A tryptophan in a loop between two helices is the landmark of this site on a WXG100 family type VII secretion target from Paenibacillus. The helices beside it offer leucines, methionines and a phenylalanine, mixed with glutamines and charged residues. The binder is an 87-residue minibinder with two helices.

Target sequence: MSRISLQMDDLRRAIRQCEQLKQRLHDQEQQMRTIYGRLHDWKGESAEKLSRMMEGFLQGTTVRIQELDTHTEQLQRYISNMEIADRYQQYR

Starting binder: RKEDKIEMIFALLQEMLSEEIKYIQIVIKYLNELEDDQESEAPPEKLISFLQELKKQTIEWEELLLEFMEELEEEEEEEEEEEEEEE

Predicted starting complex, target first:
């Protein structure tokens, strides 16, 4: 197996894991939003403080999911460009 | 009961953060197996940098949750002392 083919396999595995990470973050965000919604039914300083912490985390998680998606798309294009270059070398 | 719900929320949040750290480390492991002659702004290197920052922020969130739990334990101790004084 060529050196380029081994690197491309590792990149494909990394993309699959990034997609799984993105799905996990999305599922966790939905779970936290459910919990966050129920915190408004609770009273007390502890519930209010936890609600503020969760609000900050949820806002950050939403942004990080978008950034992960962007990086994953860039990596997918990088792999596609490597595949095109590898085929060109084979012909030449 | 307040304690039970808050503890369930903590356990869920801690589990979620721990799983994120594990998955981030797995992706970094696969990317680190690539050769080092890639540019620092190449897409694989940009993803590594992003994942390292995401891992750092997730660890910081774990620290915040631990601090919050310590404050909750102090609040519970204060409530128990107040109940005893009412007698």
């Amino acid at each position: 197996m060529s050196r380029i083919s081994l690197q491309m396999d590792d990149l494909r595995r990394a993309i699959r894991q990034c997609e799984q990470l993105k799905q996990r973050l999305h599922d966790q965000e939905q779970q936290m939003r459910t919990i966050y919604g129920r915190l408004h039914d609770w009273k007390g300083e502890s519930a209010e403080k936890l609600s503020r912490m969760m609000e900050g985390f949820l806002q950050g998680t939403t942004v990080r999911i978008q950034e992960l998606d962007t990086h994953t798309e860039q990596l997918q294009r990088y792999i596609s460009n490597m595949e095109i270059a590898d085929r060109y070398q084979q012909y030449r | 009961r307040k304690e039970d719900k808050i503890e369930m929320i903590f356990a869920l949040l801690q589990e979620m953060l721990s799983e994120e750290i594990k998955y981030i480390q797995i992706v970094i492991k696969y990317l680190n197996e690539l050769e080092d002659d890639q540019e620092s702004e190449a897409p694989p290197e940009k993803l590594i940098s992003f994942l390292q920052e995401l891992k750092k922020q997730t660890i910081e969130w774990e620290e915040l949750l631990l601090e919050f739990m310590e404050e909750l334990e102090e609040e519970e101790e204060e409530e128990e002392e107040e109940e005893e004084e009412e007698e």

Every structure and effect on binding here is predicted, not measured. Each design adds substitutions to the parent, the best binder so far, and substituted positions always belong to the binder.

The first design makes M16I in helix 1, where methionine rests against target Q28 and M32 and forms a backbone hydrogen bond to Q28. It is predicted to bind more weakly. No reliable pose emerges, so the contacts offer no explanation, and the parent stays.

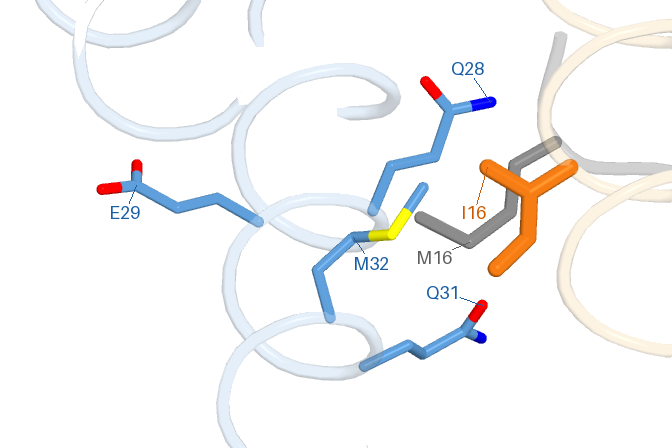
M16I beside target Q28, Q31 and M32, with the old side chain gray, the new one orange and target residues blue. The close-ups each come from a single predicted structure, whose polar contacts are dashed; a bond that most other predictions lack is treated as absent in the text.

Next, K5Q and Y30W alter opposite ends of helix 1, where K5 lies on target W42 and Y30 on target R13 and Q17. The pair underperforms in silico. Its placement is uncertain, and neither substitution can be singled out.

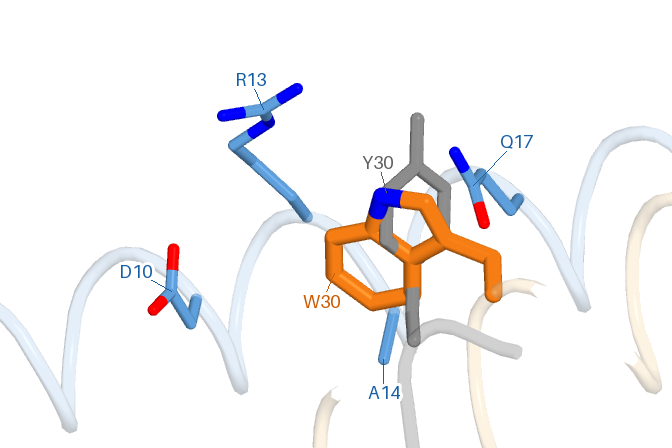
Y30W near target R13, A14 and Q17.

Y30R revisits that tyrosine, together with F68L in helix 2, where phenylalanine covers target S46, K49, L50 and M53. This design is predicted to bind more tightly and becomes the parent. L68 keeps target K49 and L50, while R30 keeps target Q17 but sits near the like charge of target R13. Binder E20 also takes over from E19 in a salt bridge with target R24. Smaller leucine may let the helices settle better, though its effect is not isolated.

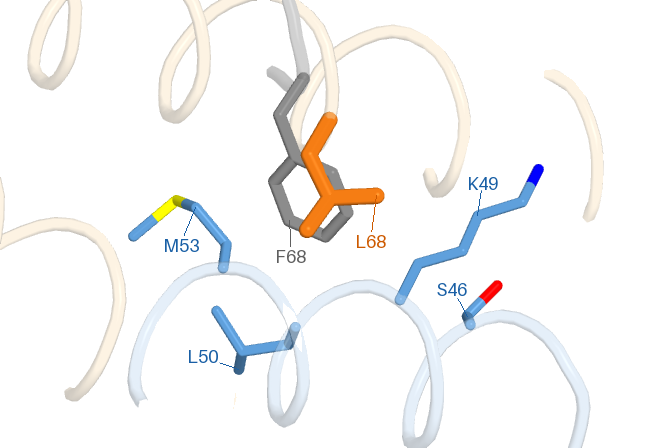
F68L among target S46, K49, L50 and M53.

I9A and W61F shrink one side chain on each helix. I9 touches target I35, and W61 touches target M53, G56 and F57. The result is expected to be a stronger binder, and both are carried forward. A9 meets target L39, F61 nestles among target M32, M53, M54 and F57, and binder F10 reaches target W42. Trimming bulk plausibly lets these nonpolar surfaces approach more closely.

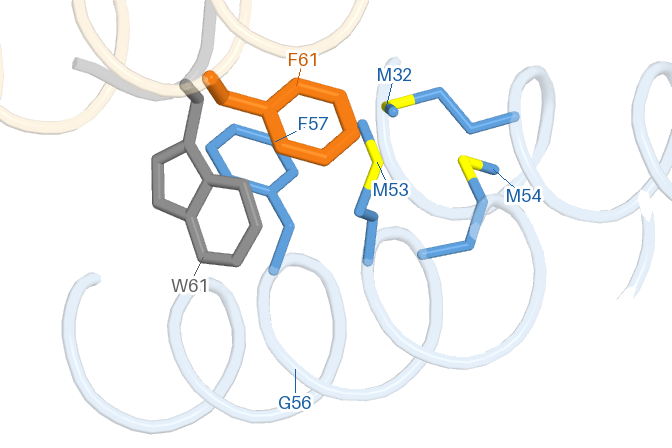
W61F with target M32, M53, M54 and F57.

The following design combines K5R, M16F, E20V and F50L. In the parent, K5 hydrogen-bonds to the target R38 backbone, M16 touches target Q28, Q31 and M32, E20 pairs with target R24, and F50 spans target R64, E67, L68 and H71. Predicted binding is much weaker. R5 adds a salt bridge to target D41, but F16 leaves Q28 and M32, V20 cannot pair with R24, and L50 loses H71. These losses probably outweigh the gain.

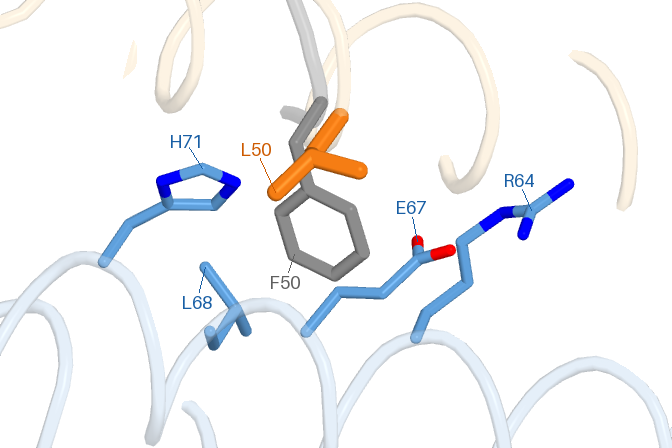
F50L facing target R64, E67, L68 and H71.

I6R, E20L, R30E and L68H then replace the binder's contacts with target W42, R24, R13 and L50, respectively. They are predicted to destabilize the complex greatly. R6 stays on W42 and E30 turns repulsion into a salt bridge with R13, but L20 forfeits the R24 pairing and H68 leaves target L50. Even an attractive new charge pair does not ensure a better design.

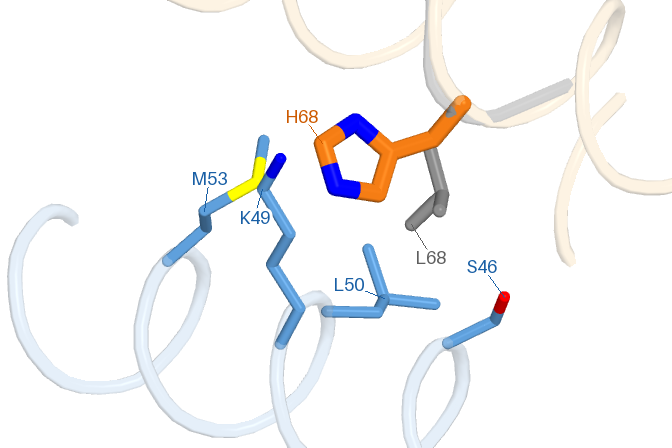
L68H near target S46, K49, L50 and M53.

M16I is now tried on the current parent, whose methionine touches target Q28, Q31 and M32. It outperforms in silico and is kept. Isoleucine holds the same partners, so the contacts do not explain the gain. The same substitution hurt the starting design, which suggests that its value depends on the changes made since, perhaps the smaller residues at binder positions 9 and 61.

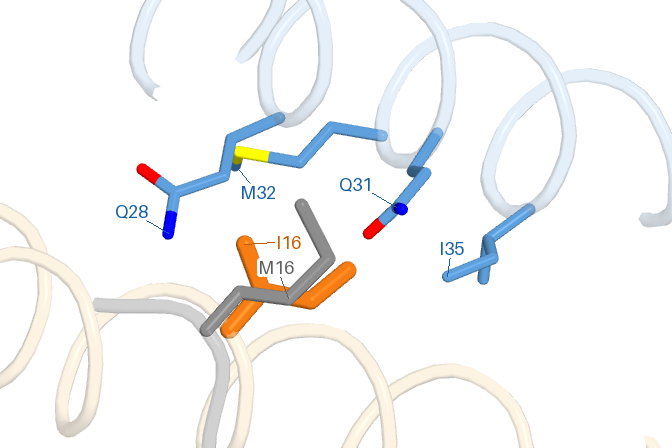
M16I among target Q28, Q31, M32 and I35.

F10M and L17Y change helix 1, where F10 lies against target W42 and L50, and L17 against target M32 and F57. This design is expected to be a far weaker binder. Y17 keeps both partners, but M10 loses W42, and binder K5 and A9 slip from target R38 and L39. The missing ring at 10 or the added bulk at 17 may unseat this end.

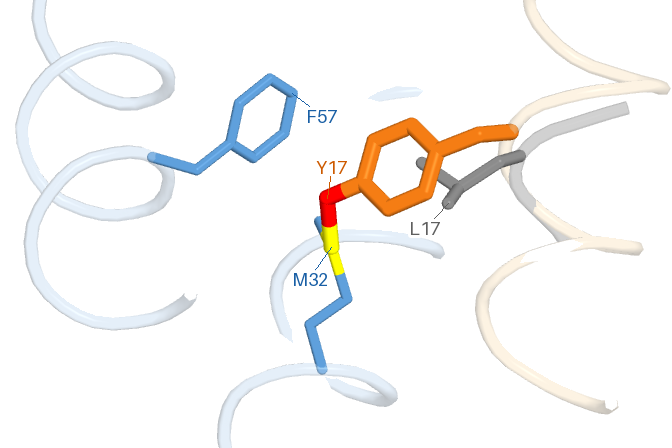
L17Y beside target M32 and F57.

Another design joins A9G, R30M, F50I and E53D. A9 touches target L39, R30 touches target Q17, F50 covers the patch from target R64 to H71, and E53 has no lasting partner. It underperforms badly in silico, with no dependable pose. Glycine and aspartate both form helices poorly, which may contribute.

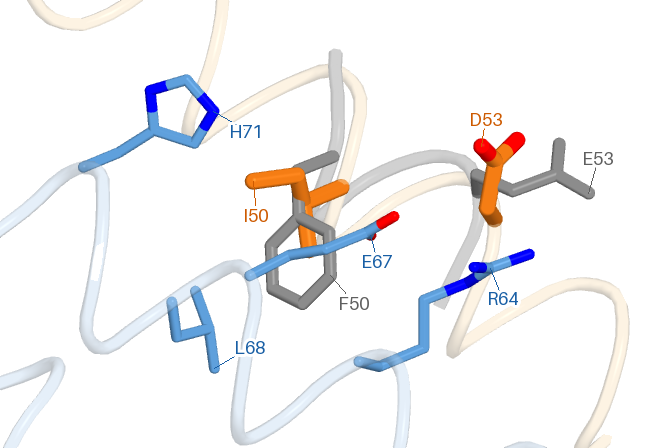
F50I and E53D near target R64, E67, L68 and H71.

L12E, L17Q, L47S and Q57E replace three leucines and add two negative charges. L12 contacts target I35, L17 contacts target M32 and F57, L47 contacts target C18 and H71, and Q57 hydrogen-bonds to target R64. The set is predicted to stabilize the complex and becomes the parent. E12 keeps I35 while pairing with target R38, Q17 retains the leucine's partners, S47 hydrogen-bonds to H71, and E57 forms a salt bridge with R64. Matching the target's polar groups probably helps, although the credit cannot be divided.

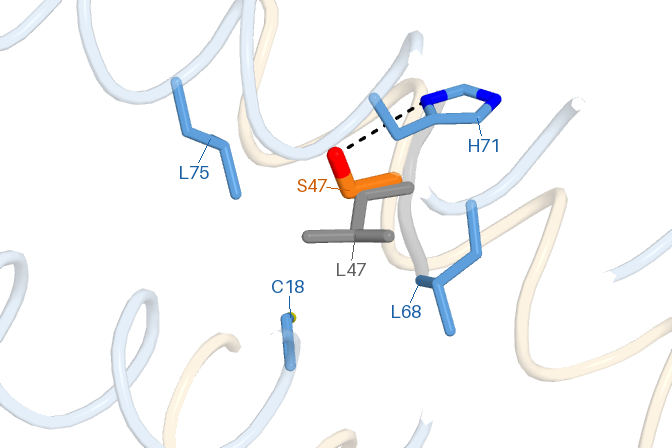
L47S with target C18, L68 and H71.

E19I and T58E change residues that only graze target R24 and F57, respectively. Predicted binding is about the same, so the parent stands. I19 remains peripheral, while E58 rests on F57 and hydrogen-bonds to target Q28. Small losses elsewhere, including binder E20's contact with target L25, may cancel that gain.

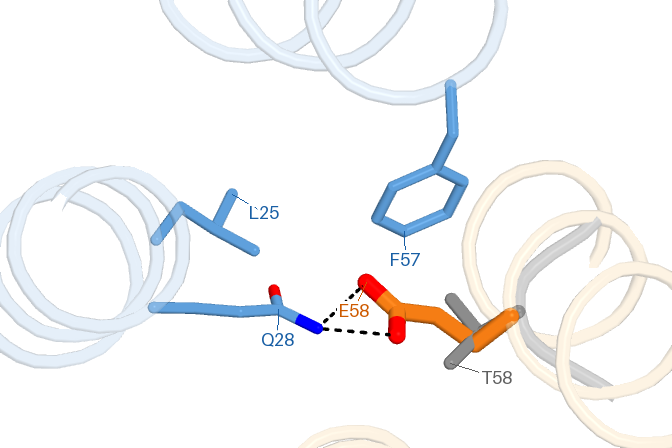
T58E near target L25, Q28 and F57.

I6R returns, paired with Y23M. I6 touches target W42, while Y23 lies across target Q20, L21 and R24 and hydrogen-bonds to Q20. The design is predicted to bind more weakly. Both new residues keep their neighbors, but methionine cannot supply the hydroxyl's hydrogen bond. That loss, or a charge where isoleucine met the tryptophan, could be responsible.

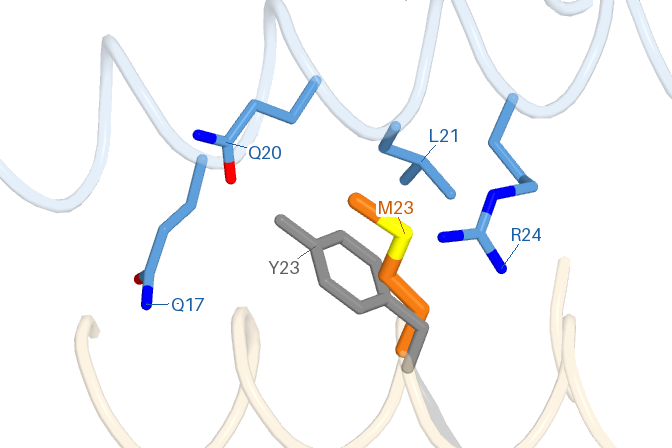
Y23M against target Q20, L21 and R24.

L31S and F50L reduce the side chains that meet target A14 and the patch from target R64 to H71. A weaker binder is expected. S31 finds no stable partner, and binder L50 retains only target E67, so lost packing is the likely cost.

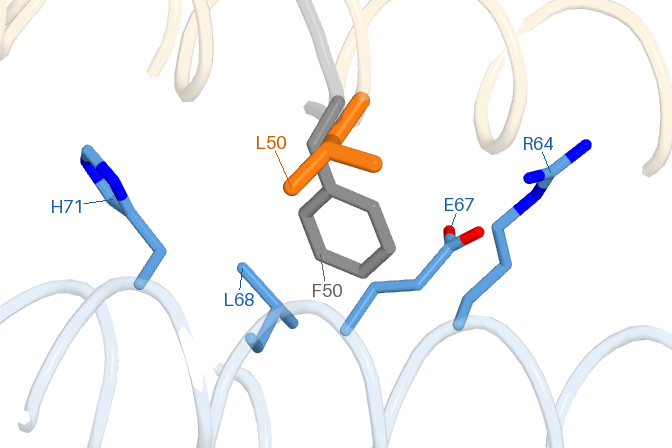
F50L beside target R64, E67, L68 and H71.

K5R is next combined with S40D. K5 now engages both the target R38 backbone and target D41, whereas S40, in the binder's loop, has no regular contact. The predicted affinity is essentially unchanged, and the parent is retained. Arginine reproduces both interactions and D40 stays unengaged, suggesting that either basic residue serves at position 5.

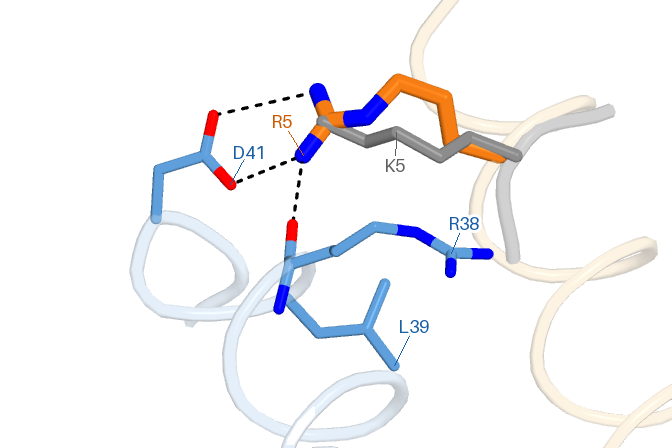
K5R with target R38, L39 and D41.

I6L and R30K are conservative substitutions. I6 sits on target W42, while R30 touches target R13 and A14 and hydrogen-bonds to target Q17. Together they are predicted to destabilize the complex. L6 adds target L39, but K30 keeps only A14. Arginine's packing and hydrogen bond may be worth more than relief from the nearby like charge.

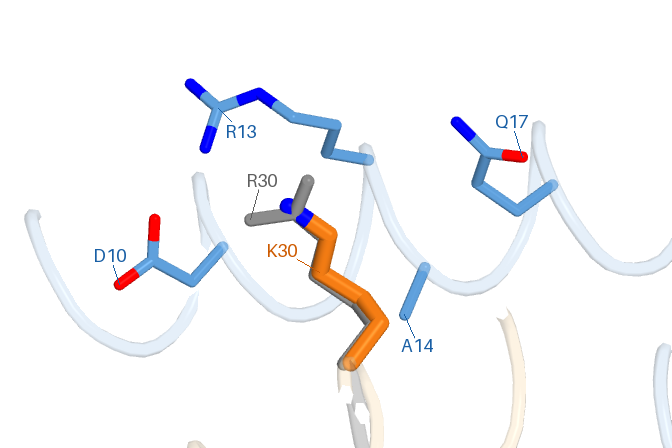
R30K near target R13, A14 and Q17.

I16D and T58V alter a residue resting on target Q28 and M32 and one skimming target F57. This design is predicted to bind far more weakly and cannot be placed with confidence. Burying a short, charged side chain against methionine is a plausible cause, though T58V is not tested alone.

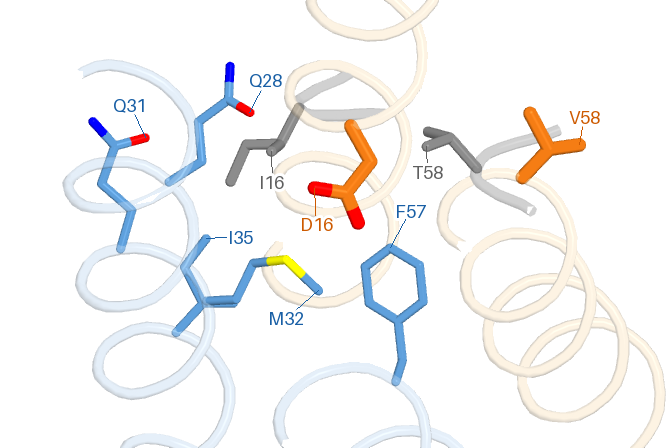
I16D and T58V, laid onto the parent's pose, near target Q28, M32 and F57.

The best design overall carries I9A, L12E, M16I, L17Q, Y30R, L47S, Q57E, W61F and F68L. It has a confidently modelled interface and is predicted to bind far more tightly than the start.

Final binder: RKEDKIEMAFAELQEIQSEEIKYIQIVIKRLNELEDDQESEAPPEKSISFLQELKKETIEFEELLLELMEELEEEEEEEEEEEEEEE

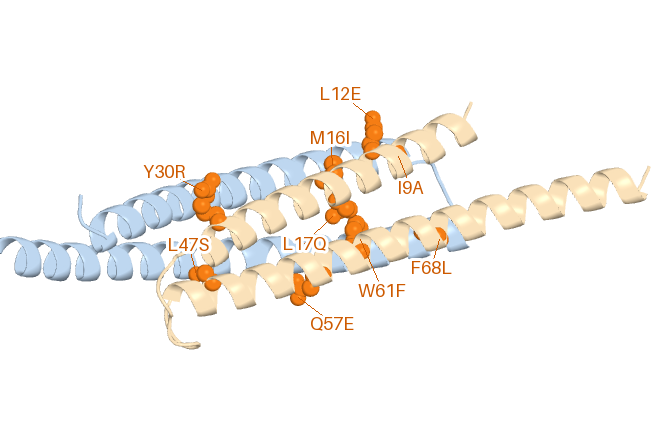
The final complex, with the target pale blue, the binder pale orange and side chains that differ from the start as orange spheres.

For this target, the predictions favor a closely fitted nonpolar core with polar partners around it. Binder I6 and F10 cover target W42, a small residue at 9 meets target L39, and L13, I16 and F61 gather around target M32, with L68 on target L50. Farther along, they favor binder Y23 at target Q20, L31 on target A14 and F50 across target R64 to H71. The favored polar contacts are a basic residue at 5 for target D41, glutamates at 12 and 57 for target R38 and R64, arginine at 30 for target Q17, and serine at 47 for target H71.

The predictions argue against shrinking binder F10, L31 or F50, removing the acid at 20, or placing charge at 6 or 16. Most of that evidence comes from combined substitutions, and M16I shows that a preference can reverse when the parent changes.